The target is an SCP2 domain-containing protein.

Target sequence: MSAKELLGQIVGRANGNEAVKKDLTGFNKVFQFKVSDSSPFYVAIENGSVALKDGDAPSPSATITGTDAVLSDMFSGKLDPIKAFMAGQIKVSGDVFSTQKLTGVISKLRA

Starting minibinder sequence: SEERERELKRLWKRLMELLRQAYEYKKNGGRDPEEIRRFIEEIAKLMRKIARVLGLSEEEAERGIENARRQLEELFAQ

Structure prediction before any mutation:
């Protein structure tokens, strides 16, 4: 399963989870994923809603770059994001601190 | 182990805060080469501690640190 497909499932669960939606109210951020061996996509979080969209966001809050395999392993829980960052398997730029909340949501809602 | 995981969480939180401070410094017009070098050195120091907790080899850790250094240098070159 591709990273985009996995994240799509998680986004769907976030939108169906009232506690997560409440936690995300007031957290308005856009996370760009640059996939070095596949098409880019981004996650927009606004007013408690989460949207997954194809392509490049006009003004992303933070950008995460990696291969489809690395991102897929991260979203599925097979690869610790801390290990991936420390080993140089992902690059994170922009509002790096905000990515921690996204990581928490992914961890809470994965399978 | 729970102790190892708790320590990793603490160190990671400190690293993320230091990265946030570096980005805020750039955002506010920070350009002092000494401050930028200090950020890079402190981030590298934290990354070595985290790498040790994770059991990464010295080569893996230094590669990750060099990548972070380049990203920060690129940030401040903008």
């Amino acid at each position: 399963m591709s990273a985009k497909e996995l994240l799509g499932q998680i986004v769907g669960r976030a939108n169906g989870n009232e506690a997560v939606k409440k936690d995300l109210t007031g957290f308005n951020k856009v996370f760009q994923f640059k996939v070095s061996d596949s098409s880019p996509f981004y996650v927009a979080i606004e007013n408690g809603s989460v949207a997954l969209k194809d392509g490049d966001a006009p003004s992303p809050s933070a950008t995460i770059t990696g291969t489809d395999a690395v991102l897929s392993d991260m979203f599925s829980g097979k690869l610790d994001p801390i290990k991936a960052f420390m080993a140089g398997q992902i690059k994170v730029s922009g509002d790096v601190f905000s990515t921690q909340k996204l990581t928490g949501v992914i961890s809470k809602l994965r399978a | 182990s729970e102790e190892r995981e708790r320590e990793l969480k603490r160190l990671w939180k400190r690293l993320m805060e230091l990265l946030r401070q570096a980005y805020e410094y750039k955002k506010n017009g920070g350009r002092d080469p000494e401050e930028i070098r200090r950020f890079i050195e402190e981030i590298a120091k934290l990354m070595r501690k985290i790498a040790r907790v994770l059991g990464l080899s010295e080569e893996e850790a230094e590669r990750g640190i060099e990548n972070a250094r380049r990203q920060l240098e690129e940030l401040f070159a903008q």

Every structure and every effect described here comes from computational prediction, not measurement.

The first variant, W12R, replaces a helix 1 tryptophan that rests against target Ile82 and Phe85. It is predicted to bind more weakly than the starting design, which serves as the reference. The arginine keeps Ile82 and forms a salt bridge with target Asp80, but it loses Phe85 and the binder shifts position. The charge pair probably cannot make up for the broad hydrophobic face of the indole ring.

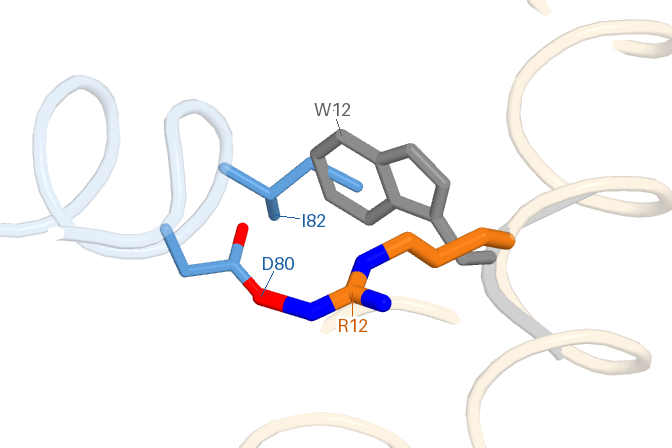
W12R near target Asp80 and Ile82, with the old binder overlaid on the new pose, the old side chain gray, the new one orange and target residues blue. Each close-up shows one of several predicted models, with close polar atoms joined by dashes; a bond that most other predictions lack is treated as absent in the text.

L56D changes a binder loop leucine that contacts target Met86. Predicted affinity is much lower. No reliable binding arrangement emerges, so the new contacts are unknown, but a carboxylate would likely be costly to bury against methionine.

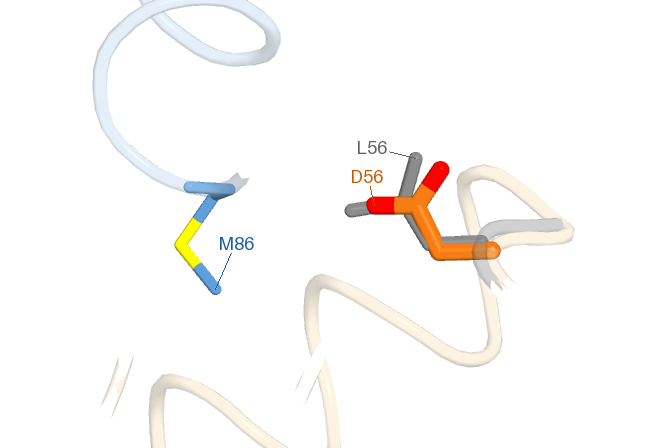
L56D beside target Met86, with the variant overlaid on the earlier design's pose.

In helix 2, M47F replaces a methionine lying against target Phe85 and Met86. The variant scores below the reference. Phenylalanine touches the same residues, so the contacts do not explain the decline; a rigid ring may fit here less well than a flexible chain.

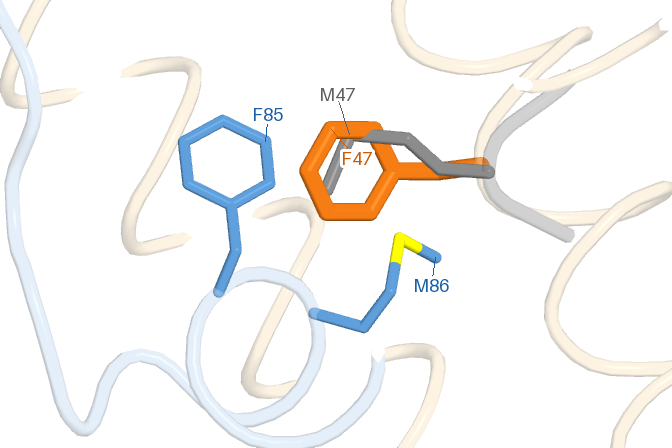
M47F with target Phe85 and Met86.

G64L adds a side chain in helix 3, where the glycine only grazes target Met86 and Gly88. This is predicted to impair binding severely, and the binder's placement becomes uncertain. The helix may pass too close to the target to leave room for leucine.

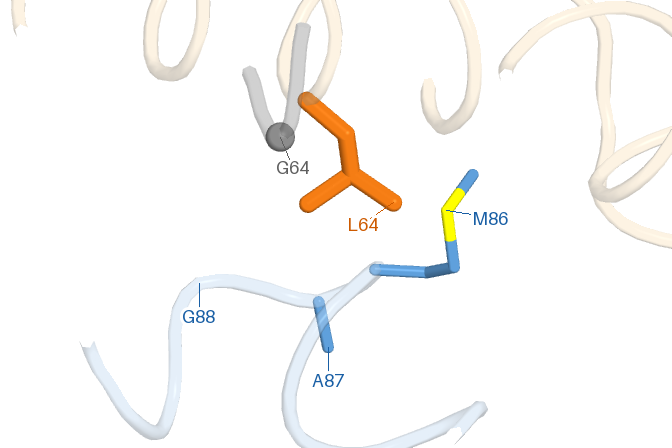
G64L with target Met86, Ala87 and Gly88.

Binder Leu54, in helix 2, sits against target Lys83 and Met86. Its replacement in L54S is predicted to be harmful. Serine makes no consistent contact with the target, and binder Tyr23 loses target Gly94. The short, polar side chain probably leaves exposed the nonpolar surface that leucine covers.

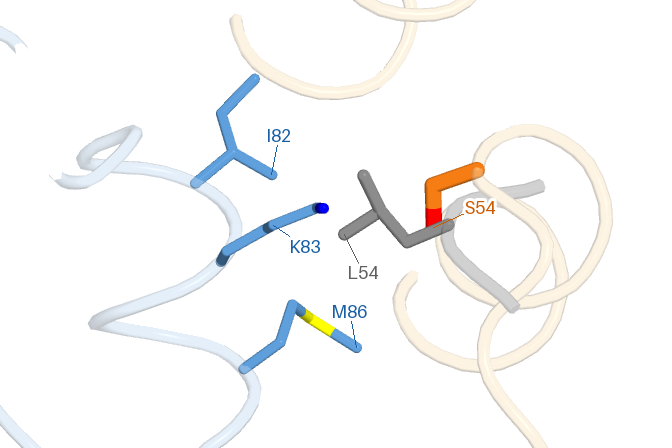
L54S with target Ile82, Lys83 and Met86.

G64Q puts a polar side chain at the binder glycine that skims target Met86 and Gly88. The variant scores far below the reference and, like G64L, yields no dependable model of the complex. Similar outcomes for polar and nonpolar replacements suggest that size is the obstacle.

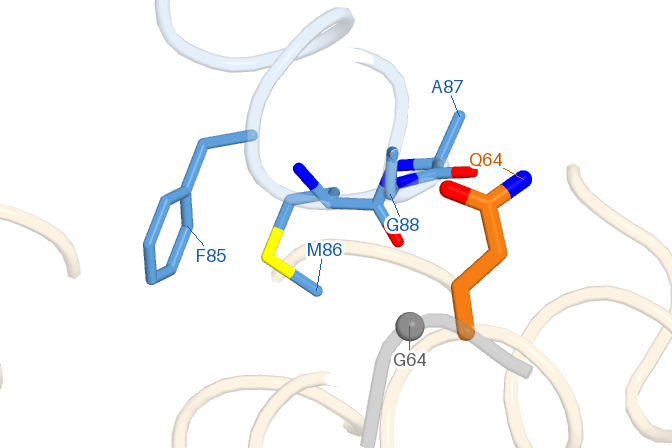
G64Q near target Phe85, Met86, Ala87 and Gly88, with the variant overlaid on the earlier design's pose.

M16R replaces a helix 1 methionine that touches target Val96, Phe97 and Gln100. Predicted affinity is lower. Arginine retains only Gln100, the binder shifts, and its Leu8 and Met47 lose target Ile82 and Phe85, respectively. A charged group seems poorly suited to the hydrophobic surface of target Val96 and Phe97.

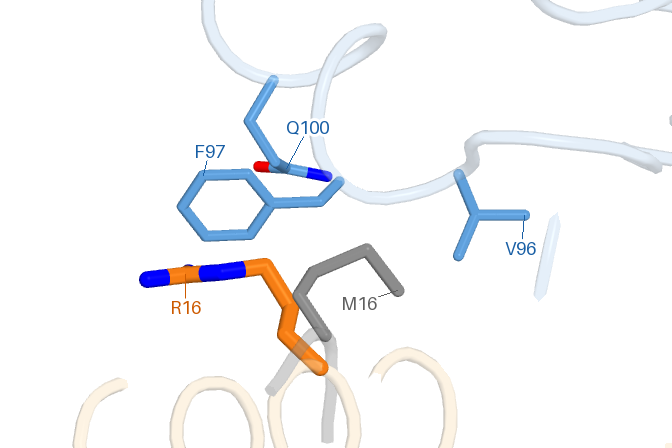
M16R with target Val96, Phe97 and Gln100.

M47R introduces arginine at the helix 2 methionine that meets target Phe85 and Met86. The replacement is predicted to improve binding greatly, and this variant becomes the reference. Arg47 still lies against Met86 and now hydrogen-bonds to the backbone of both target residues. They sit near the end of a helix, where free carbonyl oxygens can accept bonds that neither methionine nor phenylalanine side chains can donate, which probably explains the gain. Binder Trp12 also gains contact with target Met86 and a hydrogen bond to Gln100, and binder Tyr23 reaches target Asp95, while binder Leu8, Met16 and Gln71 lose contacts.

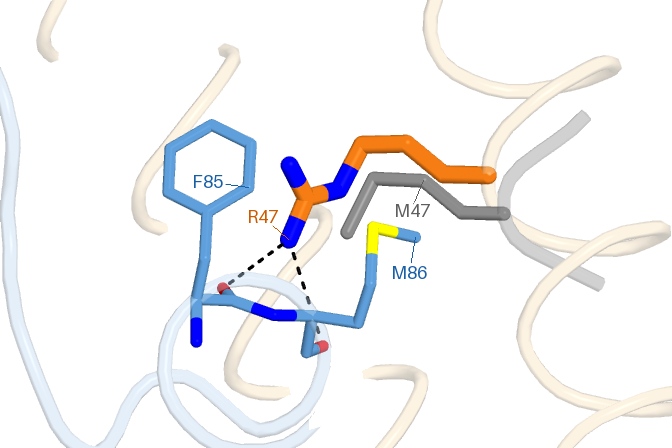
M47R with target Phe85 and Met86.

With Arg47 in place, Q71K changes a helix 3 glutamine that now only brushes target Lys91, Val92 and Ser93. The variant is predicted to bind much more weakly. Lysine hydrogen-bonds to the target's Val92 backbone, but binder Leu19 loses target Val96, and binder Tyr23 trades target Gly94 and Asp95 for Phe97. A long, positive side chain near target Lys91 may disturb the way the binder sits.

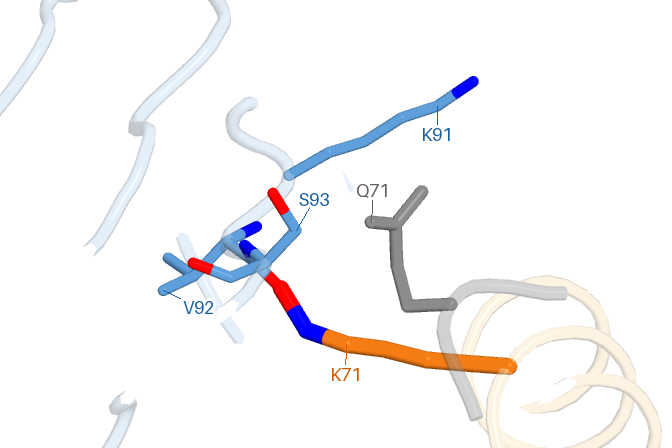
Q71K with target Lys91, Val92 and Ser93.

L19M replaces the helix 1 leucine that contacts target Val96. Although chemically conservative, it is predicted to be very harmful. Methionine keeps Val96, and the only contact lost is between binder Tyr23 and target Gly94. That hardly explains so large an effect, though leucine's branched shape may matter.

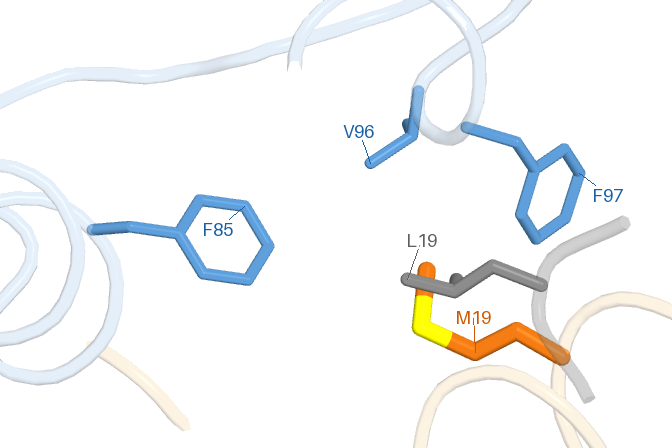
L19M with target Phe85, Val96 and Phe97.

In helix 3, N67R replaces an asparagine that rests against target Lys91. Predicted affinity is far lower. Arginine keeps that contact and hydrogen-bonds to the target's Gly88 backbone, while binder Gln71 gains contact with target Lys91 and a bond to the Val92 backbone. These additions do not account for the outcome; extra bulk or positive charge beside Lys91 may outweigh them.

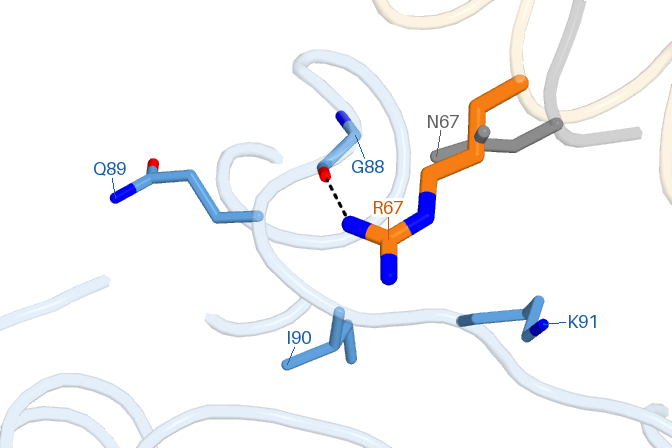
N67R with target Gly88, Gln89, Ile90 and Lys91.

Binder Leu15, in helix 1, has only marginal contact with target Phe85 and Met86 in the reference. L15M is predicted to impair binding. Methionine reaches Met86, but binder Met16 loses target Gln100 and binder Tyr23 loses target Asp95. The new contact may come at the expense of the fit along the rest of the helix.

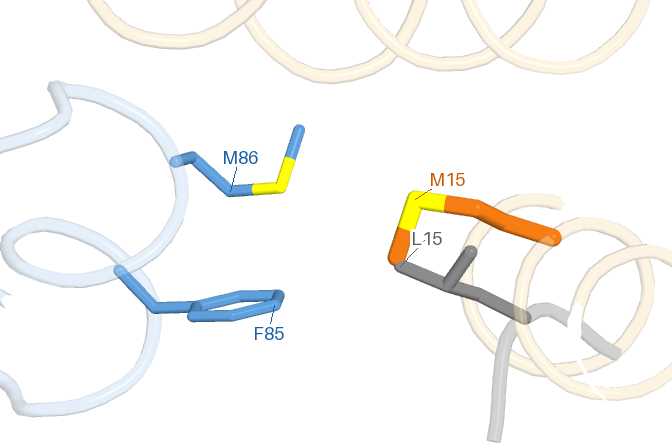
L15M with target Phe85 and Met86.

W12L replaces the binder tryptophan, which now spans target Ile82, Phe85 and Met86 and hydrogen-bonds to Gln100. This variant scores far below the reference. Leucine holds only Ile82. Binder Met16 regains target Val96, but binder Tyr23 loses target Asp95, and binder Arg63 loses a bond to the target's Ala87 backbone. Together with W12R, this suggests that the site needs the indole's breadth, with its NH probably contributing as well.

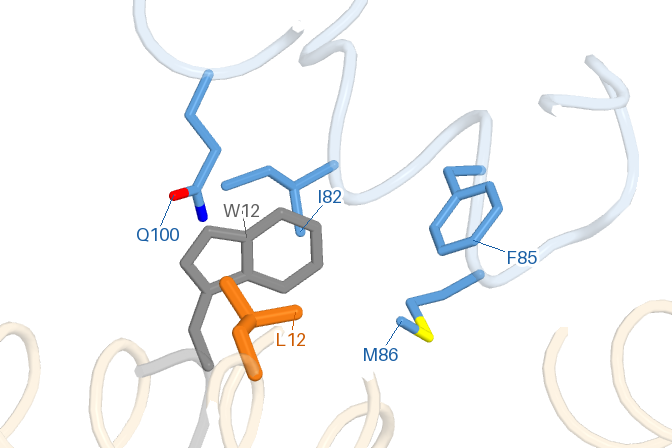
W12L with target Ile82, Phe85, Met86 and Gln100.

N67F puts an aromatic ring in place of the binder asparagine next to target Lys91. It is predicted to impair binding strongly. The ring contacts target Gly88 instead. Binder Leu54 and Gln71 gain contacts, but binder Leu19 and Tyr23 lose target Val96, Gly94 and Asp95. Since arginine and phenylalanine both score far below asparagine, bulk is a likelier common cause than charge.

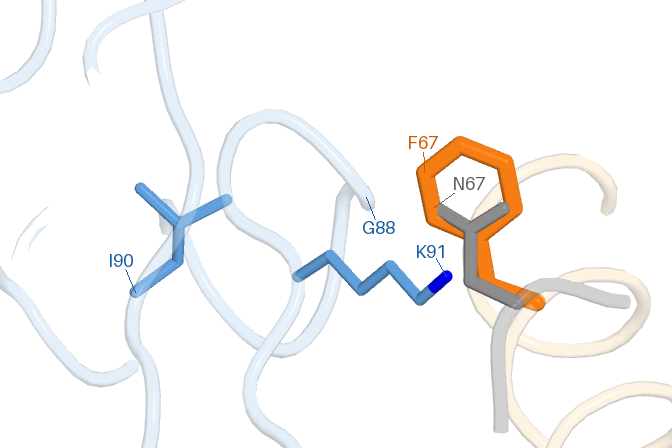
N67F with target Gly88, Ile90 and Lys91.

Q71S shortens the binder glutamine that lightly touches target Lys91, Val92 and Ser93. The replacement is predicted to be helpful, and the variant becomes the reference. Serine sits against target Ser93 and hydrogen-bonds to it and to the Val92 backbone. Binder Asn67 gains a bond to the target's Ile90 backbone, and binder Glu74 forms a salt bridge with target Lys91 and a hydrogen bond with Ser93. Lysine at position 71 also bonds to Val92, so that bond alone is not enough. More likely, the small side chain lets helix 3 settle against the target strand.

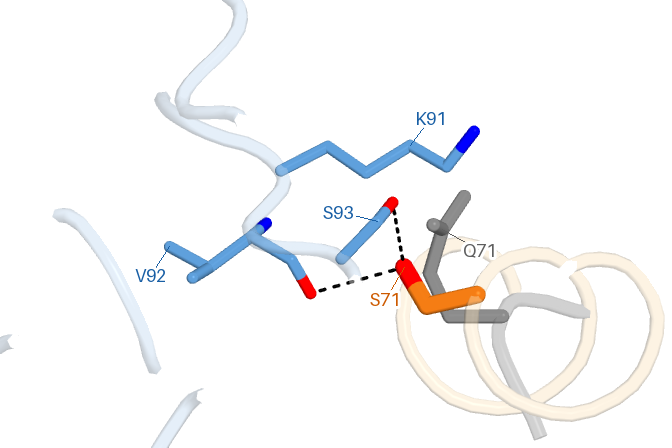
Q71S with target Lys91, Val92 and Ser93.

G64N, made on the reference carrying Arg47 and Ser71, replaces the glycine that lies just within reach of target Phe85, Met86, Ala87 and Gly88. The variant is predicted to bind far more weakly. Asparagine contacts target Met86 and hydrogen-bonds to its backbone. However, binder Arg47 loses its bonds to the target's Phe85 and Met86 backbone, although it now lies against Phe85, and binder Glu60 loses target Ala87. The added side chain appears to crowd out the arginine's bonds, consistent with the tight space inferred from G64L and G64Q.

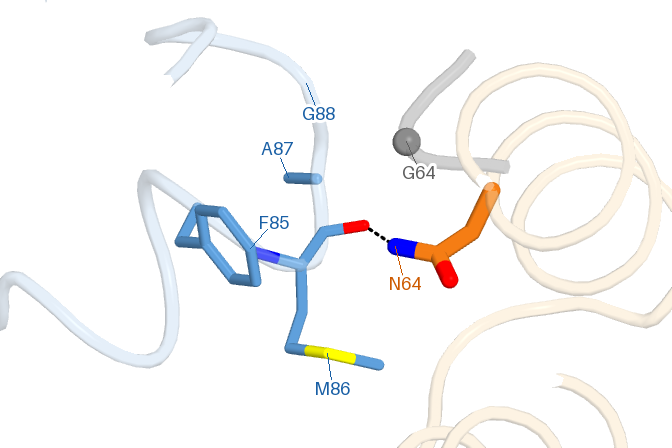
G64N with target Phe85, Met86, Ala87 and Gly88.

The best design overall is M47R/Q71S. It is predicted to bind much more tightly than the starting design, and its interface is modelled with confidence.

Final sequence: SEERERELKRLWKRLMELLRQAYEYKKNGGRDPEEIRRFIEEIAKLRRKIARVLGLSEEEAERGIENARRSLEELFAQ

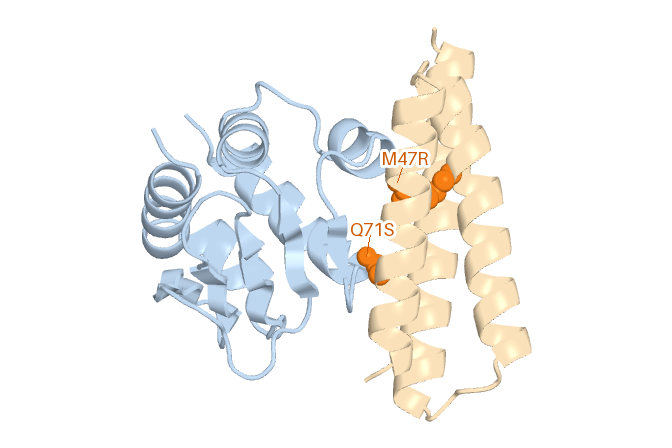
The final complex, with the target pale blue, the binder pale orange and the side chains that differ from the start shown as orange spheres.

Against this target, the predictions favor hydrophobic coverage combined with well-placed hydrogen bonds. Target Ile82, Phe85 and Met86 call for a broad aromatic side chain, binder Trp12, with binder Leu54 and Leu56 further covering Met86. Target Val96 and Phe97 are best served by binder Leu19 and Met16, respectively. Binder Ile50, Arg20 and Tyr23 also contribute contacts, but their preferences are untested.

The favored polar residues are a long hydrogen-bond donor, binder Arg47, at the backbone of target Phe85 and Met86, and compact side chains, binder Asn67 and Ser71, along target Gly88 to Ser93. Binder Glu74 completes this edge by pairing with target Lys91.

The predictions disfavor adding a side chain at binder position 64, long or bulky residues at 67, lysine at 71 and phenylalanine at 47. They also argue against the charged replacements tried at 12, 16 and 56, shrinking Trp12 or Leu54, and exchanging Leu15 or Leu19 for methionine. A new hydrogen bond or salt bridge does not by itself raise predicted affinity, particularly when it comes at the cost of existing contacts.